The binder covers an exposed strand edge on a thioesterase from Acidimicrobiales, together with a neighbouring patch of strands and a few loop residues. The target sequence, which may be a single domain of the protein, is: MVCFDDAIESWMDFIGLGRPHREVHAVTTFSAQNHVTYVREVQEGANLKVTTQLLGFDWKRVHAIQVMWNVDENFIAATCEVMSLHVSEETRRVSEMDESAYSRLTEIWASHKELEVPDQVGQTMSVPGWPPSSP

The starting design is a 92-residue minibinder: SSAVKYLDLYYVDKNDFFRRVRLRVEADGRAEVLENAQVDIDEVGYDNFFAYAENVKTGRYTIKSGGRVVELTRAQAENVYRAFLEAVAANQ

Predicted structure:
Amino acid sequence: MVCFDDAIESWMDFIGLGRPHREVHAVTTFSAQNHVTYVREVQEGANLKVTTQLLGFDWKRVHAIQVMWNVDENFIAATCEVMSLHVSEETRRVSEMDESAYSRLTEIWASHKELEVPDQVGQTMSVPGWPPSSP
Amino acid sequence: SSAVKYLDLYYVDKNDFFRRVRLRVEADGRAEVLENAQVDIDEVGYDNFFAYAENVKTGRYTIKSGGRVVELTRAQAENVYRAFLEAVAANQ
Repeated sequence: MVCFDDAIESWMDFIGLGRPHREVHAVTTFSAQNHVTYVREVQEGANLKVTTQLLGFDWKRVHAIQVMWNVDENFIAATCEVMSLHVSEETRRVSEMDESAYSRLTEIWASHKELEVPDQVGQTMSVPGWPPSSP
Repeated sequence: SSAVKYLDLYYVDKNDFFRRVRLRVEADGRAEVLENAQVDIDEVGYDNFFAYAENVKTGRYTIKSGGRVVELTRAQAENVYRAFLEAVAANQ
């Protein structure tokens, strides 16, 4: 679980919602839902890497899956499906992210929408109305 | 798994209010929604709204809610998920 905690913070930094941004704008980001799947055990000392794939987003939410890979043997060890919420500390409610974060997510989605969705993505999390347009 | 278990699971509704689904879970796996109510973010606390871990090989399930970690059998976990999703859907 610690590897996923580090990965989620790196993910937030990447999309422009990292700690420096949150402190300046009085924002917190909650990992509102997490579903961890332990797929396959790894040996002590295994080389692990966590990737993050965007599954959906809107002005208030970021839906992603993080995949922990055993790099040495090339298999999925675990996944963490997460729904992150943007929350204003001033209003104490879900709030909209700024345009720079939204634009970054839009760019990432253009790339990630072409990726195959891992089998571990369940039916319990969704961004309302996702995807935003009819195919 | 010999005792009744109680869980508080959280979600955000279509109007951006925080809500709590309170569930009773029987030893045999039966899950019943006791409450689906709007709550303040203070009740949700520091921990994640709903954190669930599933071990595919061992069939072990754990759920973290309200700062507690509760172990569930497969039947309990499946029924909790179903009841939670139904409660969320009913609030559309």

Every structure and every effect on binding described here is computed, and none is measured. At the start, the binder's fourth strand pairs with the target's edge through backbone hydrogen bonds, running from target A32 to Y38. Binder F49 rests on target F30, A32 and L85, while binder D16 and D42 form salt bridges with target K60 and R92, respectively. All substitutions are in the binder.

The mutant A53N leaves predicted affinity about where it was. On the pairing strand, alanine only grazes target V36 and Y38, whereas asparagine lies against both. The added contact brings no evident benefit, and alanine stays.

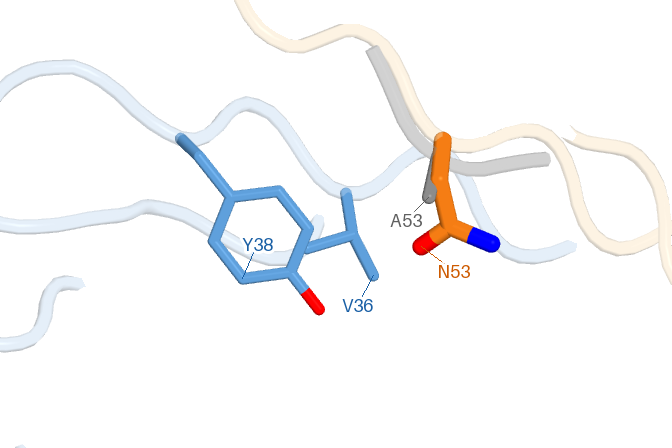
A53N beside target V36 and Y38, with the old side chain gray, the new one orange and target residues blue. Dashes in these pictures mark polar contacts in a single prediction; the text follows the consensus of the predictions, so the two can differ.

F50S is also predicted to bind about as tightly as the starting design. Phenylalanine touches target Q33, and its backbone bonds to target A32 and N34; serine keeps only faint contact with these residues. The ring therefore seems dispensable, though the substitution is not kept.

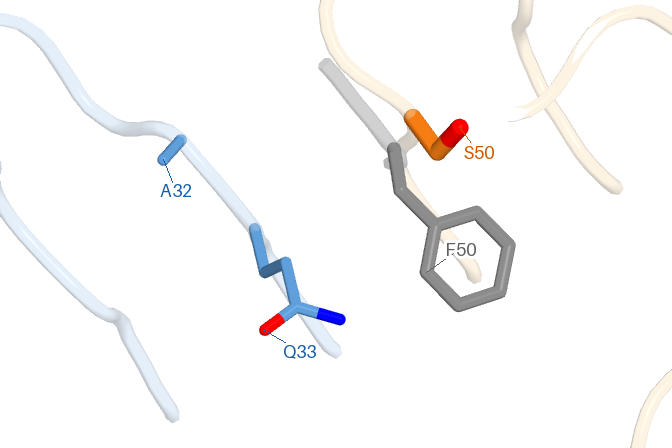
F50S beside target A32 and Q33.

With A53D, expected affinity holds steady. Aspartate reaches target Y38, while binder N55 loses contact with that ring. Since alanine, asparagine and aspartate fare alike, this position appears to contribute little through its side chain.

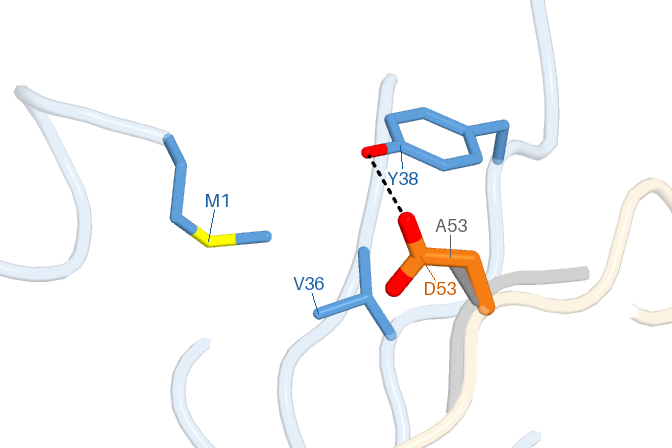
A53D with target M1, V36 and Y38.

Combining V12K, K57R and L85F makes predicted affinity fall sharply. Binder V12 had rested on target V94 and binder L85 on target T124, while K57 had no steady partner. The mutant cannot be placed reliably on the target. Putting a charge against a valine could be costly, but no single substitution can be blamed, and the starting design stands.

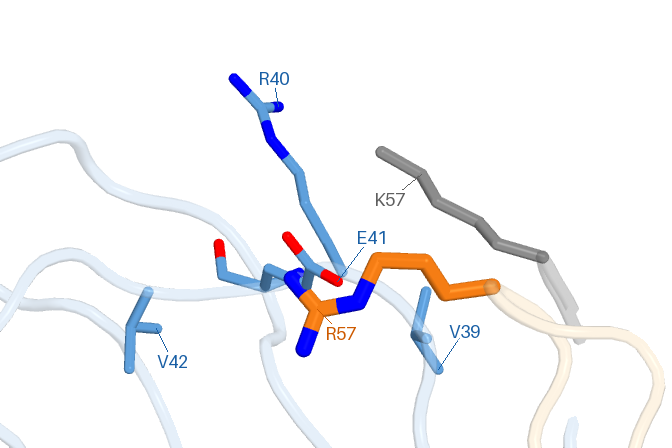
K57R, laid onto the earlier design's pose, near target V39, R40, E41 and V42.

The Y81Q mutant is predicted to bind much more tightly and becomes the best design so far. Both tyrosine and glutamine reach from the binder's helix to target T124, and binder V56 now also touches target V39. A slimmer, flexible polar side chain may let the helix settle more easily beside the threonine, although the contacts hardly explain so large a gain.

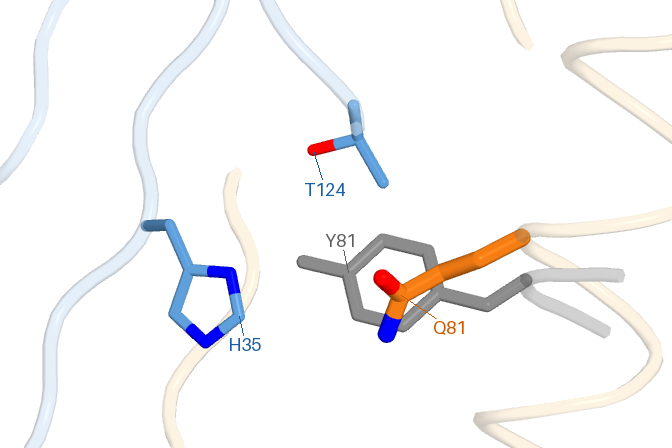
Y81Q with target H35 and T124.

Adding D16M, F17Q and V56Y to that design is expected to reduce affinity greatly. Before, binder D16 paired with target K60 and touched V94, F17 brushed target R93, and V56 bonded to the backbone of target Y38. No dependable pose emerges afterwards. Methionine cannot make the salt bridge, which is one possible cause among these changes.

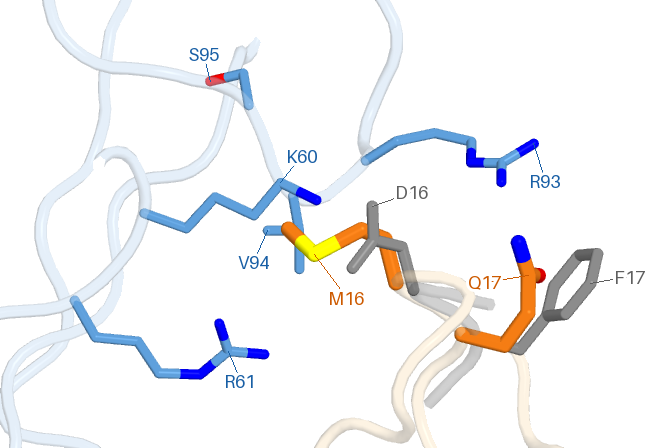
D16M and F17Q, laid onto the earlier design's pose, near target K60, R61, R93, V94 and S95.

D16G, F49S and Y52I together are expected to give a far weaker binder. Glycine makes a backbone bond to target V94 but gives up the salt bridge to target K60. Serine still touches target A32, without phenylalanine's reach to target F30 and L85, and binder F50 loses its backbone bond to A32. Isoleucine preserves the tyrosine's contacts, so suspicion falls on the lost charge pair and hydrophobic cover.

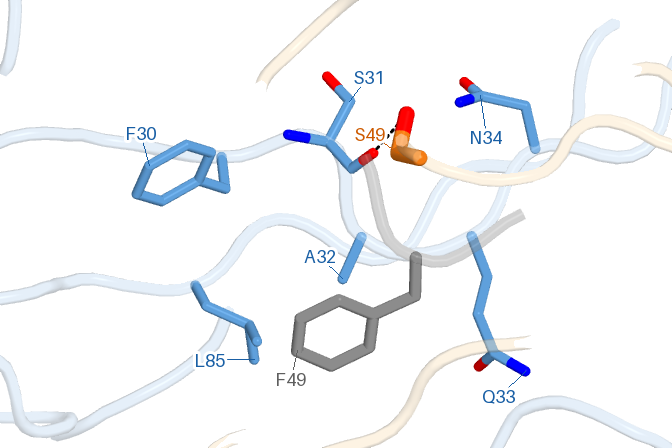
F49S with target F30, S31, A32, Q33, N34 and L85.

Predicted affinity also drops steeply for N15Q with F49Y and K57R. Glutamine gains a hydrogen bond involving the backbone at target R93, and arginine gains a salt bridge to target E41. Tyrosine, however, leaves target F30 and L85 and only skims S31, A32 and N34. The binder's backbone bonds to A32 disappear, as does the bond from binder E54 to target H35. A hydroxyl may suit this nonpolar patch poorly, though F49Y is not tested alone.

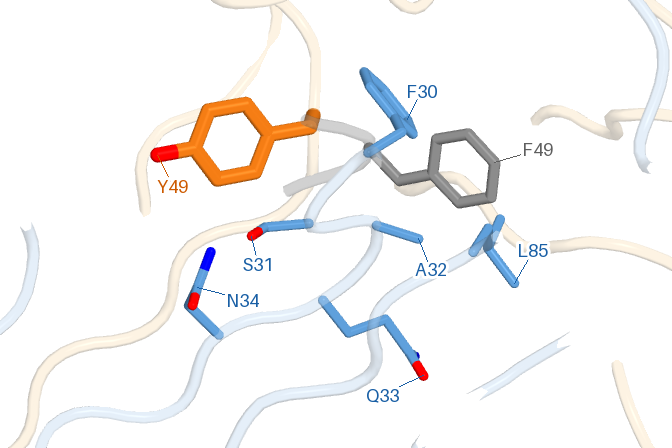
F49Y with target F30, S31, A32, Q33, N34 and L85.

F50N is expected to enhance affinity, and it joins Y81Q in the best design so far. Like phenylalanine, asparagine bonds through its backbone to target A32 and N34 and touches Q33. Binder E54 now lies against target H35 without hydrogen bonding to it. An amide may suit the neighbouring glutamine while preserving the strand pairing, which loosened with serine, but the contacts do not settle the reason.

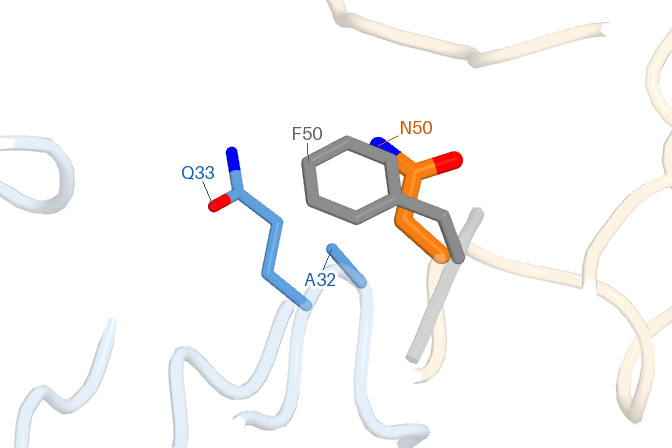
F50N beside target A32 and Q33.

Y52W makes no clear difference to predicted affinity and is set aside. Tryptophan, like tyrosine, lies on target H35 and bonds through its backbone to target N34 and V36. Binder E54 regains its hydrogen bond to H35, while binder N55 loses contact with target Y38.

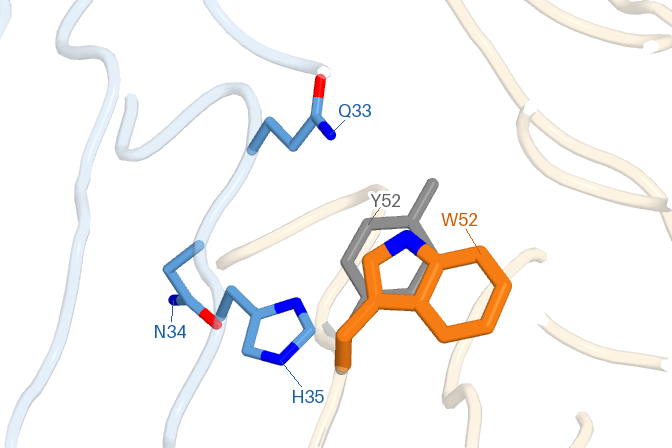
Y52W with target Q33, N34 and H35.

The N15D mutant is expected to be neither a stronger nor a weaker binder. Either residue makes a backbone-mediated hydrogen bond with target R93, and binder F49 picks up a backbone bond to target S31. The new negative charge forms no salt bridge, which may be why it adds little.

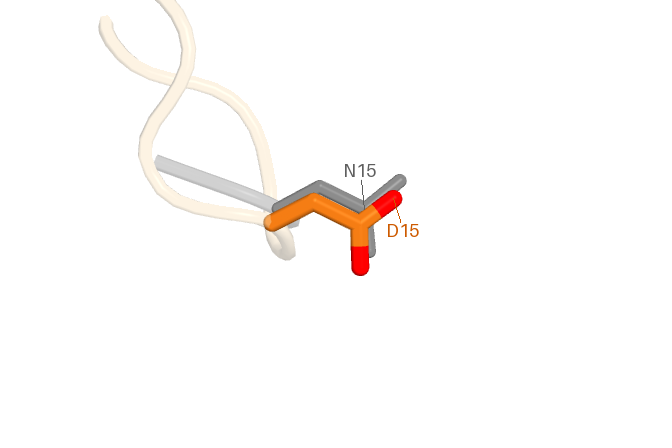
N15D, with no target residue close enough to be drawn.

After Y46T, predicted affinity is essentially unchanged. The tyrosine in this binder loop covers target T28 and F30, whereas the shorter threonine just reaches F30. Binder D16 also loses its close packing against target K60. The ring's contacts seem to be of minor importance, and tyrosine remains.

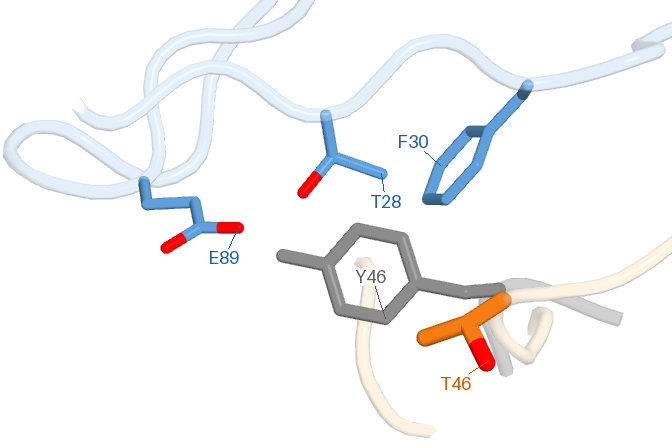
Y46T with target T28, F30 and E89.

A51Q is predicted to bind much as the best design so far does. Glutamine lies against target N34, which alanine scarcely reaches, and binder E54 gains a hydrogen bond to target H35 and contact with T37. As at binder position 53, extra contact along the strand does not earn the substitution a place.

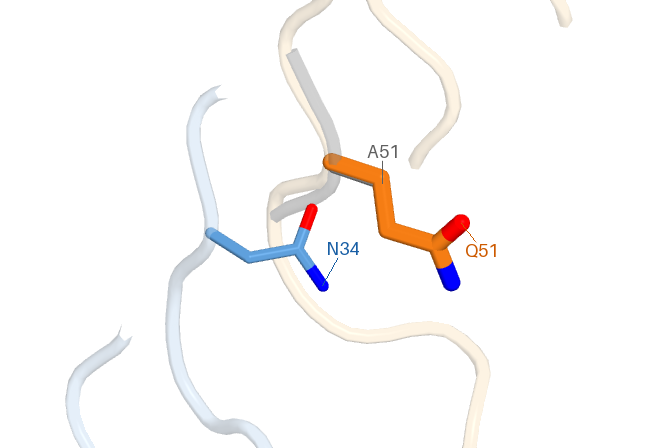
A51Q beside target N34.

When N15D, I41F and Y52W are made together, predicted affinity rises, and all three are carried forward. Binder I41 had touched target F30 and R92; phenylalanine keeps F30 and reaches target V87, plausibly covering more nonpolar surface. Aspartate and tryptophan retain their predecessors' contacts. Binder E54 bonds to target H35 as binder Y61 stops doing so, and binder D40 loses a salt bridge to target R92. Because N15D and Y52W were each neutral alone, I41F is a likely contributor, but the gain may need the combination.

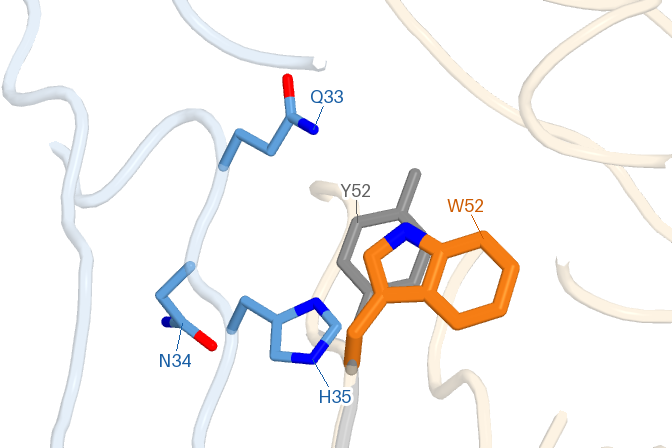
Y52W in the combined mutant, with target Q33, N34 and H35.

D16G on its own is predicted to bind more weakly. Aspartate's salt bridge to target K60 and its packing on target V94 give way to glycine's slight contact with target R93 and V94. Binder D15 also loses its bond to R93. This suggests that the aspartate anchors its part of the binder, and it fits the poor predictions for the earlier mutants that replaced it.

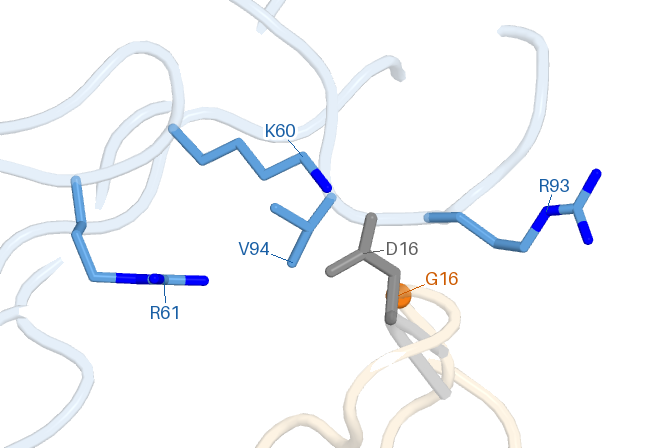
D16G with target K60, R61, R93 and V94.

I63V has no appreciable effect on expected affinity. Neither residue, on the binder's fifth strand, makes steady contact with the target. Binder F18 gains contact with target L85, and binder N50 with target Q33, but isoleucine is retained.

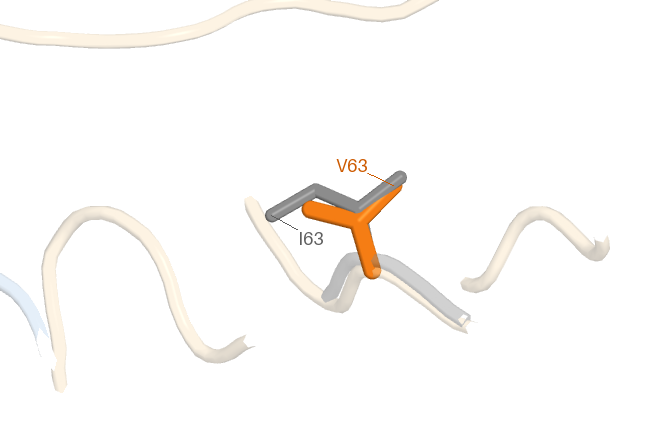
I63V, with no target residue near enough to be drawn.

The combination of D16G, F17Y and V56E is expected to reduce affinity. Glycine again forfeits the salt bridge to target K60, while tyrosine lies on target R93 as phenylalanine did. Glutamate keeps valine's contacts with target Y38 and V39, and adds contact with target T37 and a hydrogen bond to target Q120. The decline resembles that of D16G alone, so these additions apparently fail to compensate.

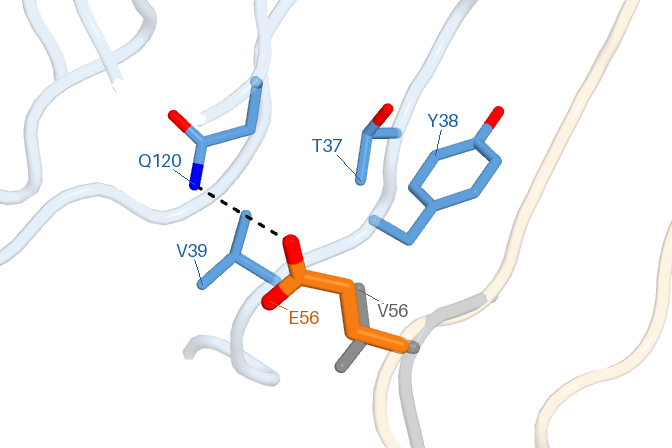
V56E with target T37, Y38, V39 and Q120.

The best design overall carries N15D, I41F, F50N, Y52W and Y81Q. It is predicted to bind much more tightly than the starting design, with a confidently modelled interface. Its sequence is: SSAVKYLDLYYVDKDDFFRRVRLRVEADGRAEVLENAQVDFDEVGYDNFNAWAENVKTGRYTIKSGGRVVELTRAQAENVQRAFLEAVAANQ

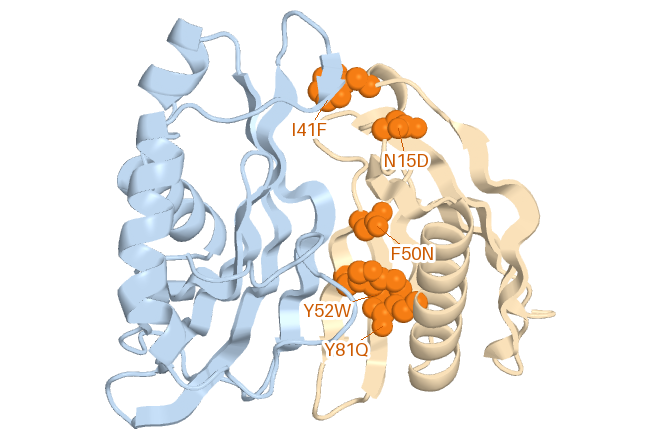
The whole final complex, with the target pale blue, the binder pale orange and the side chains that differ from the start as orange spheres.

On this target, the predictions favor a binder strand paired with the backbone of target A32, N34, V36 and Y38, here through binder positions 50, 52, 54 and 56. Asparagine is the preferred residue tried at 50, and either tyrosine or tryptophan at 52 can lie on target H35. Larger polar residues at 51 and 53 bring no predicted gain.

Around that strand, the predictions favor aspartate at binder 16 facing target K60, and glutamine over tyrosine at binder 81 beside target T124. With less certainty, they favor phenylalanines at binder 41 and 49 over the nonpolar patch of target F30, A32, L85 and V87, and valine at binder 12 against target V94. The clearest thing to avoid is removing the aspartate at 16. Serine or tyrosine at 49 and lysine at 12 also deserve caution, although each was tried only alongside other substitutions.